Editing a minibinder against an iron-molybdenum cofactor biosynthesis domain

The target is a dinitrogenase iron-molybdenum cofactor biosynthesis domain-containing protein from Sulfurovum.

Target sequence: MKIALPIKMNNSNSAIAPLFGKAKWFAIIDNDTLTIVANPAHGGGAVIDWLASIHVDTIILQEMGMNPYRKVQAYGNIKLYHIGFERVLLQDVLEKFKNNALTLLDEEEMAKVIAHHEKKHPAHDHHH

Starting binder sequence: SIYEEFYVSDGLLDNAKMQAFILPLEDRFMDEYSEEYEGTNMSAELSDDGLSVTVIVDKNGTRYIFRLLSKDASQ

This is the structural model for those sequences.
């Protein structure tokens, strides 16, 4: 199992970054080893391609847009877990994951996450 | 260029004090909906001895260093 989480800062207990494709850093967990990596990709779809290339099979996230989600579906081997929409810290999220306390996102629940994302960040309007 | 600010806390620093120090800096710099986000990166470290927290913000070629120091640091 190889897990990726978008995080706001280079710190092992950073808050989770709310916007998946805009995250500056990712926490990668492989064989219980935590590594923090600067996001090398530009946009959520490119992030998915990158994570797939390093054999990530699990992503724990707050928000994701339609384009990265379509790529997750196309790969078919990546599970998505949801932390809710409130600010949470990486170590608290990892503890919840160990305890099976995070929601595995199915297509129906993911549609709600995507709808929430698109209201907050309407890409064609470029508003911030 | 480099800009540095110092802050002081009573007692040894721990993860809770680090998170309290980080939160206002995170709100200022790491809001994905703000203009400041696009050129900004942030990192933070609590020293093993609990004497300091260092937060580094790189913003559009400028480095800001925010240090929280324990009053219990050796004089």
């Amino acid at each position: 199992m190889k897990i990726a989480l978008p995080i706001k800062m280079n710190n092992s207990n950073s808050a989770i970054a709310p916007l998946f494709g805009k995250a500056k850093w990712f926490a990668i967990i492989d064989n219980d080893t935590l590594t923090i990596v600067a996001n090398p990709a530009h946009g959520g779809g490119a992030v998915i391609d990158w994570l797939a290339s390093i054999h990530v099979d699990t992503i724990i996230l707050q928000e994701m847009g339609m384009n990265p989600y379509r790529k997750v579906q196309a790969y078919g081997n990546i599970k998505l877990y949801h932390i809710g929409f409130e600010r949470v810290l990486l170590q608290d999220v990892l503890e919840k994951f160990k305890n099976n306390a995070l929601t595995l996102l199915d297509e129906e629940e993911m549609a709600k996450v995507i709808a929430h994302h698109e209201k907050k960040h309407p890409a064609h309007d470029h508003h911030h | 260029s480099i800009y540095e600010e110092f802050y002081v806390s009573d007692g040894l620093l721990d993860n809770a004090k680090m998170q309290a120090f980080i939160l206002p800096l995170e709100d200022r710099f790491m809001d994905e909906y703000s203009e400041e986000y696009e050129g900004t990166n942030m990192s933070a470290e609590l020293s093993d001895d609990g004497l300091s927290v260092t937060v580094i913000v790189d913003k559009n070629g400028t480095r800001y260093i925010f240090r929280l120091l324990s009053k219990d640091a050796s004089q």

All structures here are computed, and each effect on binding is judged from the modelled interface rather than measured.

The first trial makes the edit E32Q, and predicted affinity increases. In a binder loop, Glu32 lies against the target's Pro18 and Leu19. Gln32 rests on the target's Ala17 and Leu19, hydrogen-bonds to the Leu19 backbone and uses its own backbone to bond to the target's Lys22. An amide can donate a hydrogen bond where a carboxylate cannot, which probably suits this stretch of exposed backbone. The variant becomes the working design.

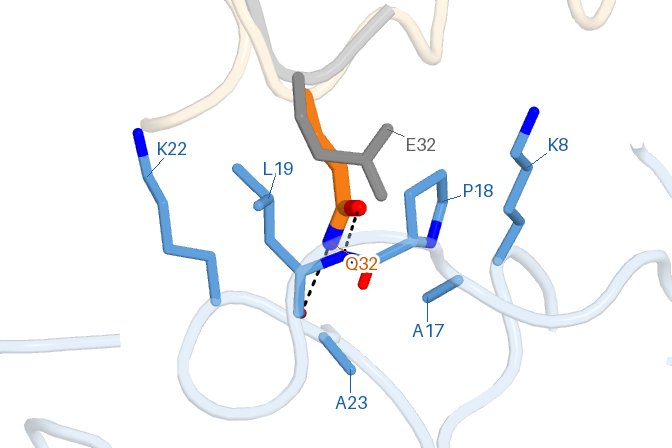
E32Q, with the old side chain in gray, the new one in orange and target residues, including Ala17, Pro18, Leu19 and Lys22, in blue. Throughout, dashed lines are the polar contacts of just the one model drawn; only those that persist from model to model count as bonds in the text.

Next come L23A and D27N in the binder's first helix, and predicted affinity increases again. Ala23 touches the target's Arg87 as leucine did, while position 27 has no steady contact in either form. The binder's Gln19 gains a hydrogen bond to Arg87, perhaps because the smaller neighbour leaves room, although contacts with the target's Ala17 and Trp25 disappear. Both edits are kept, and their shares cannot be separated.

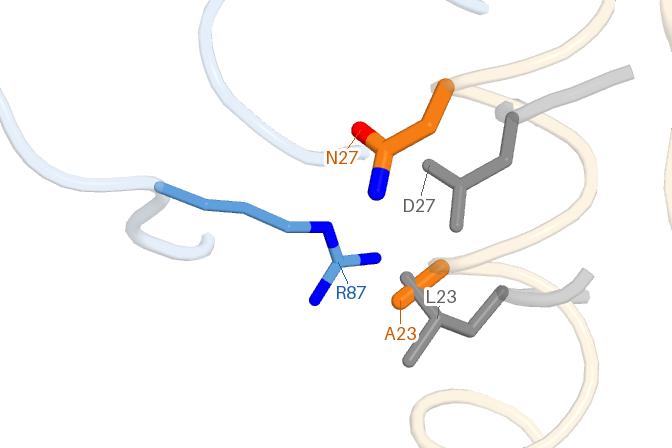
L23A and D27N, with the target's Arg87.

With A23M and Y33F, predicted affinity decreases sharply. Met23 still meets the target's Arg87. In the binder loop, Phe33 keeps the tyrosine's contacts with the target's Leu19 and His121 but lacks its hydrogen bond to His121. Either the missing hydroxyl or renewed bulk at position 23 could be responsible, and neither edit is kept.

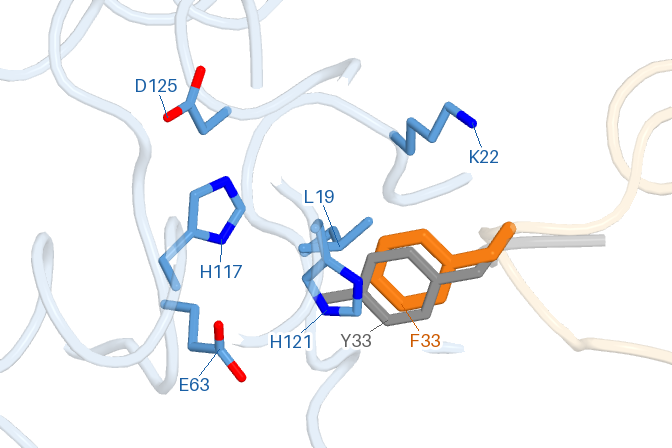
Y33F, with target residues including Leu19, His117 and His121.

M42Q, in the binder's second strand, brings a large decrease in predicted affinity. Gln42 stays against the target's Met9 and adds backbone hydrogen bonds with its Asn10 and Trp25, but binder contacts from Ala23 to target Arg87 and from Thr40 to target Lys24 are lost. A polar amide is probably a poorer partner for Met9 than another methionine, so the working design retains Met42.

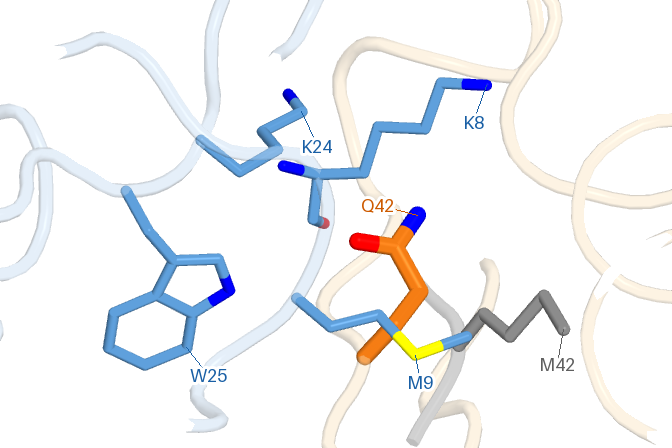
M42Q, with the target's Lys8, Met9, Lys24 and Trp25.

T40I leaves predicted affinity essentially unchanged. This strand position hydrogen-bonds to the target's Lys24 through its backbone, which isoleucine does as well as threonine. New contacts elsewhere with the target's Lys8 and Lys22 bring no evident benefit, and the edit is not adopted.

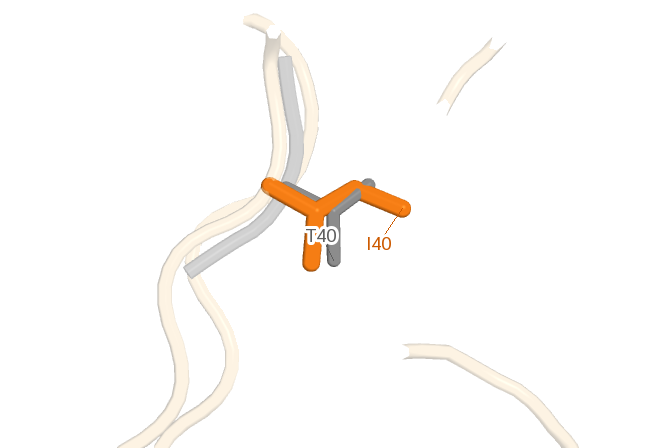
T40I, with no target residue close enough to be drawn.

When Q32D is paired with S43E, predicted affinity decreases steeply. Asp32 lies against the target's Pro18 and Leu19 and has lost the hydrogen bond to the Leu19 backbone, much like the original glutamate. Strand position 43 only grazes the target's Met9 before and after. The lost amide is a plausible cause, though this pair does not isolate it, and both edits are dropped.

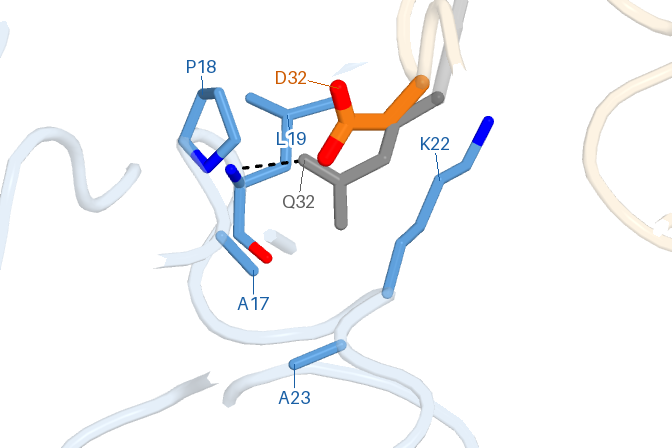
Q32D, with target residues including Pro18, Leu19 and Lys22.

The following trial combines N15E and S74L, and predicted affinity increases. In the first helix, Glu15 preserves the asparagine's hydrogen bond to the target's Asn13 and also packs against that residue, presumably through its longer reach. Position 74, near the binder's end, makes no lasting contact either way. The contacts point to Glu15 without proving its role, and both edits enter the working design.

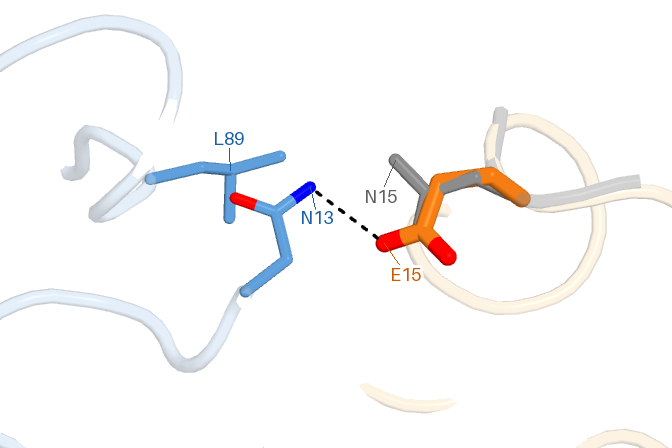
N15E, with the target's Asn13 and Leu89.

Predicted affinity decreases greatly with Q19A and E38V. The binder's helical Gln19 hydrogen-bonds to the target's Asn13 backbone and Arg87 while resting on its Leu89, whereas alanine merely brushes Leu89. Val38 preserves the loop's backbone bond to the target's Lys24. Removing the bridging glutamine seems the likelier cause, though an acid near a lysine is also lost. The pair is set aside.

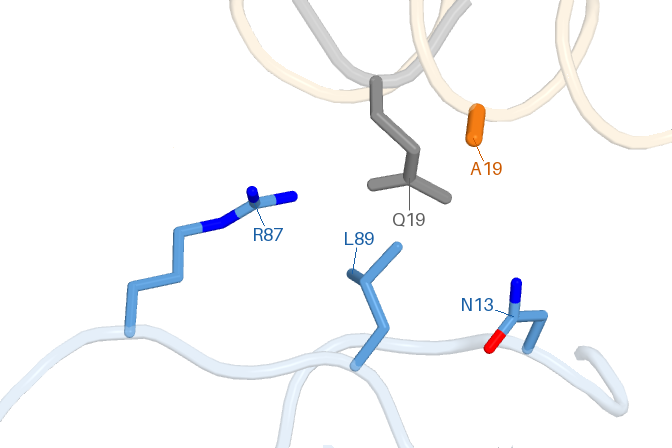
Q19A, with the target's Asn13, Arg87 and Leu89.

For N41D alone, predicted affinity decreases. Both side chains at this strand position make only glancing contact with the target's Lys24, so the contacts do not explain the result. Asn41 stays.

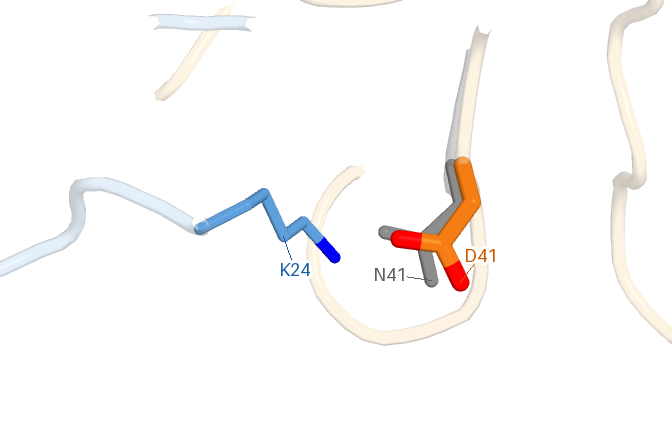
N41D, with the target's Lys24.

Combining T40V with N41D also decreases predicted affinity. Val40 maintains the backbone bond to the target's Lys24, and Asp41 again hardly reaches that lysine. The outcome resembles that of N41D alone, suggesting that valine, like isoleucine, makes little difference at position 40. Neither edit is carried forward.

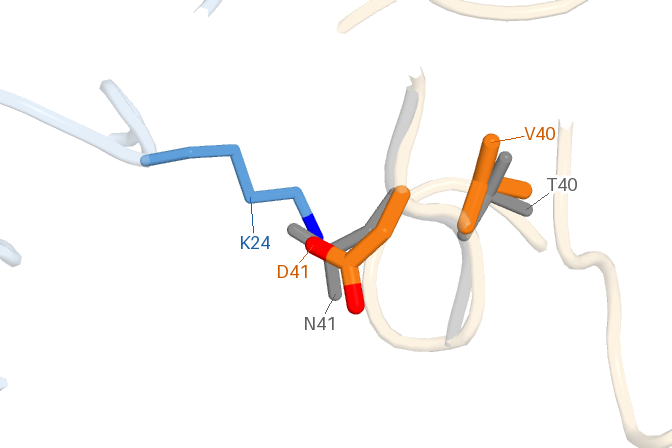
T40V and N41D, with the target's Lys24.

E15H together with Q32W produces a marked decrease in predicted affinity. His15 loses steady contact with the target's Asn13. Trp32 lies on the target's Pro18 and Leu19 but gives up the hydrogen bond to the Leu19 backbone and the packing against Lys22. Each ring displaces a flexible polar side chain that had a partner, so both may contribute, and both are discarded.

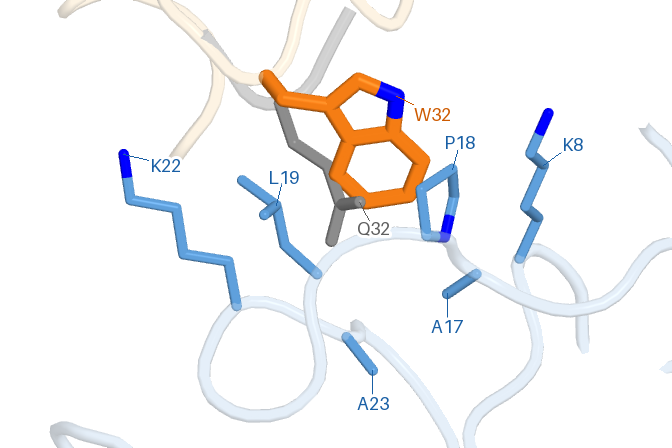
Q32W, with target residues including Pro18, Leu19 and Lys22.

Under E15D, predicted affinity decreases. Asp15 still hydrogen-bonds to the target's Asn13 but no longer packs against it. Elsewhere the binder's Tyr33 gains a bond to target Glu63, and its Glu26 loses touch with target Met9. Since the charge is unchanged, glutamate's extra methylene appears to matter, for reach or for helix stability. Glu15 remains.

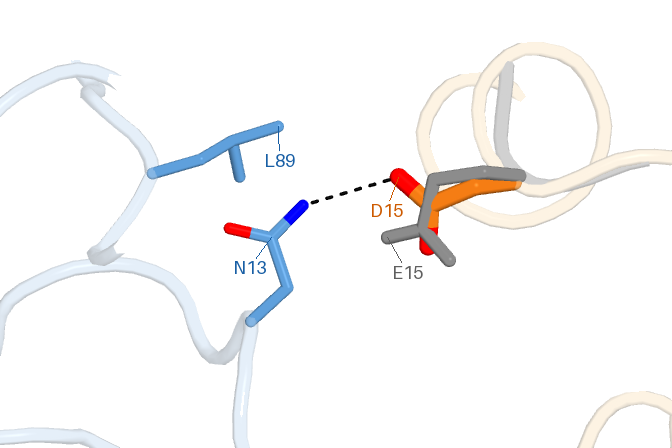
E15D, with the target's Asn13 and Leu89.

Trimming two side chains with I22V and S43A decreases predicted affinity. Helix position 22 only skims the target's Met9 and Arg87, and position 43 only skims Met9, before and after. Packing on Met9 is lost at the binder's Glu26 and gained at its Ala44, which offers no clear explanation. The working design is unchanged.

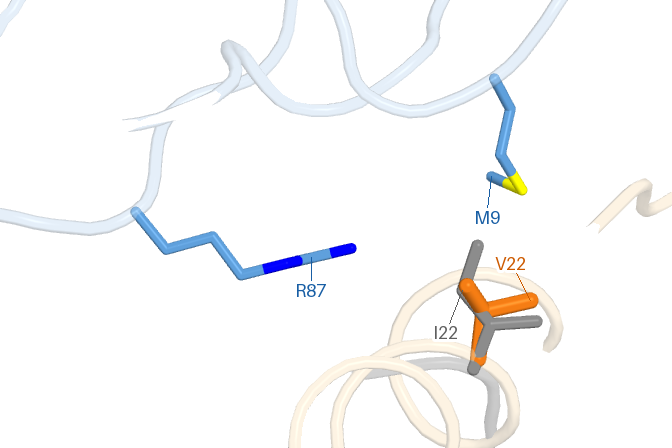
I22V, with the target's Met9 and Arg87.

Y37F causes predicted affinity to decrease sharply. In the binder loop, Phe37 still lies against the target's Lys22 and Lys24 and keeps its backbone bond to Lys24, but it cannot form the tyrosine's hydrogen bond to the Lys22 backbone. Only the hydroxyl has been removed, so that bond is probably important. Tyr37 is retained.

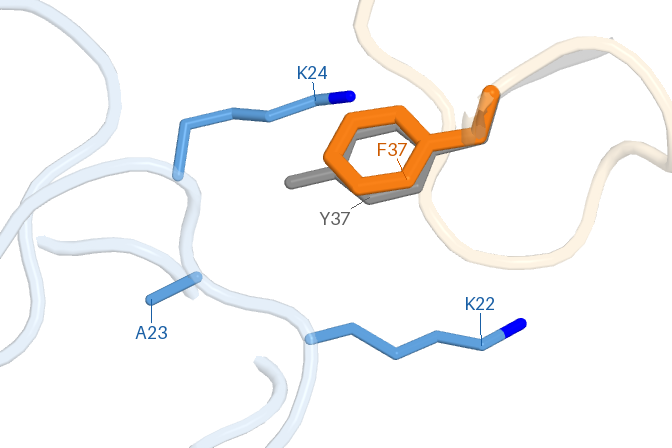
Y37F, with the target's Lys22, Ala23 and Lys24.

A large decrease in predicted affinity follows E15D and Q32D together. Asp15 again loses packing on the target's Asn13. Asp32 forms a salt bridge with the target's Lys8 and touches its Pro18, but abandons Leu19 and Lys22, while the binder's Gln19 and Ala23 lose the target's Arg87. The decrease exceeds that of E15D alone, suggesting that the salt bridge is a poor exchange for the glutamine's contacts. Neither edit is kept.

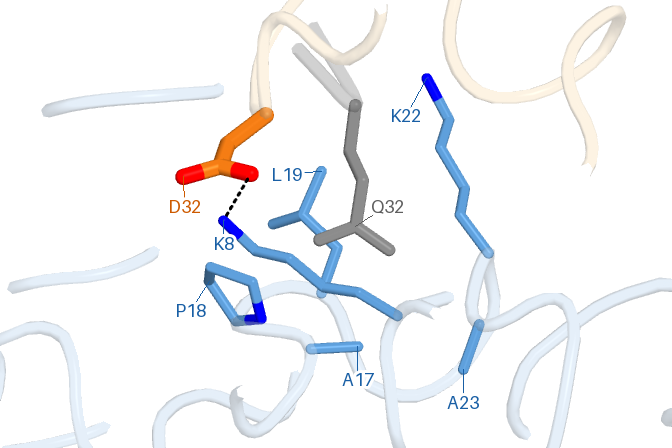
Q32D, with target residues including Lys8, Pro18, Leu19 and Lys22.

With E26Y and Q32F, predicted affinity decreases heavily, and the binder can no longer be placed with confidence. In the working design, helical Glu26 forms salt bridges with the target's Lys8 and Arg87 and rests on its Met9. Tyrosine lacks that charge, and phenylalanine lacks the amide of Gln32. Either loss could matter, but the new contacts cannot be read. Both edits are dropped.

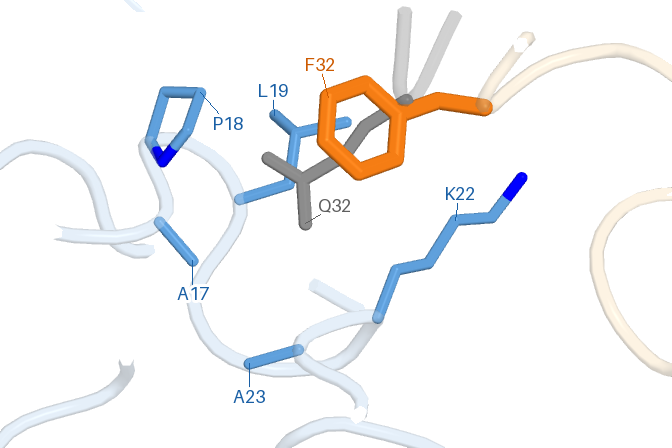
Q32F, with target residues including Pro18, Leu19 and Lys22.

Predicted affinity decreases strongly with Y37Q. Gln37 keeps only the backbone bond to the target's Lys24, losing the packing on both lysines and the bond to the Lys22 backbone. The binder's Gln32 also loses its backbone bond to Lys22. Taken with Y37F, this suggests that the site needs a ring and a hydroxyl together, and Tyr37 stays.

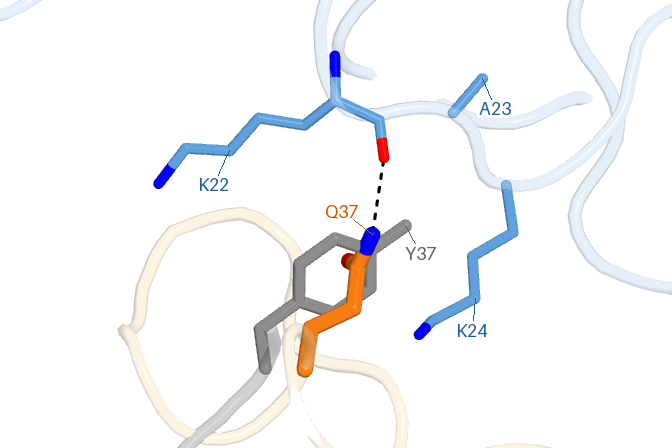
Y37Q, with the target's Lys22, Ala23 and Lys24.

E26S and Y33E give a steep decrease in predicted affinity and leave the binder's placement uncertain. Serine cannot reproduce the salt bridges to the target's Lys8 and Arg87, and glutamate removes the ring that lay against its Leu19, Lys120 and His121. The two losses cannot be weighed separately, and the pair is not adopted.

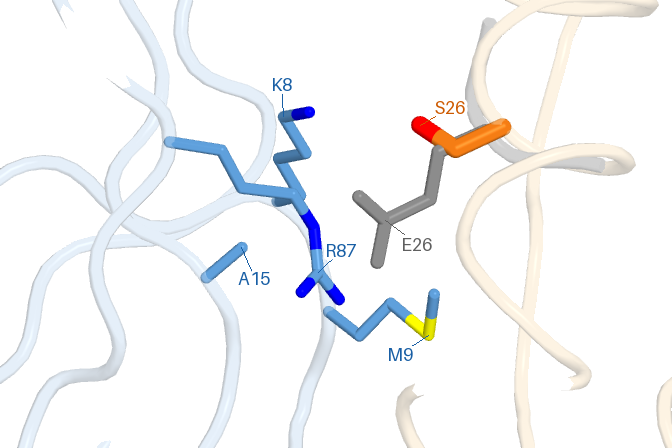
E26S, laid onto the earlier design's pose, with the target's Lys8, Met9, Ala15 and Arg87.

The best design overall carries N15E, L23A, D27N, E32Q and S74L. Its predicted affinity is far higher than that of the start, and its interface is modelled with confidence.

Final binder sequence: SIYEEFYVSDGLLDEAKMQAFIAPLENRFMDQYSEEYEGTNMSAELSDDGLSVTVIVDKNGTRYIFRLLSKDALQ

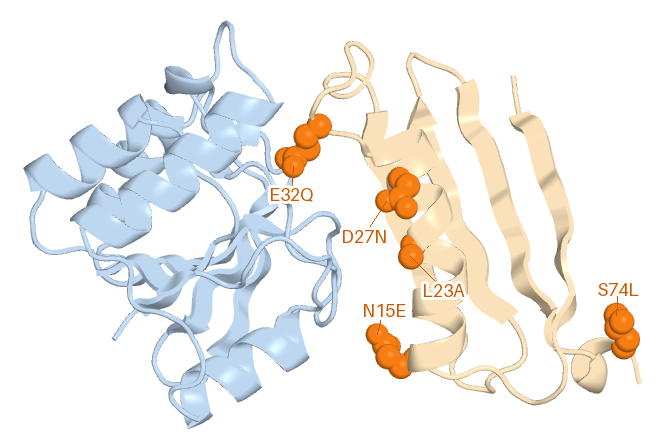
The whole final complex, with the target in pale blue, the binder in pale orange and side chains that differ from the start as orange spheres.

Along the binder's first helix, the predictions favor long polar side chains: Glu15 against the target's Asn13, Gln19 spanning its Asn13, Arg87 and Leu89, and Glu26 between its Lys8 and Arg87. A small residue seems to suit position 23. Apart from the choice of glutamate over aspartate at 15, these preferences rest on paired edits.

In the binder's loop and strand, single edits give firmer support. The predictions favor Gln32 and Tyr37, which each combine packing with a hydrogen bond to the target's backbone, at Leu19 and Lys22 respectively, and nonpolar Met42 against the target's Met9. Tyr33, beside the target's Leu19 and His121, also appears worth keeping, while position 40 binds through its backbone and tolerates substitution. The predictions disfavor acids or large rings at 32, aspartate at 41, a polar amide at 42 and loss of the hydroxyl at 37. Although this face of the target is rich in lysine and arginine, negative charge appears to help only where it is well placed.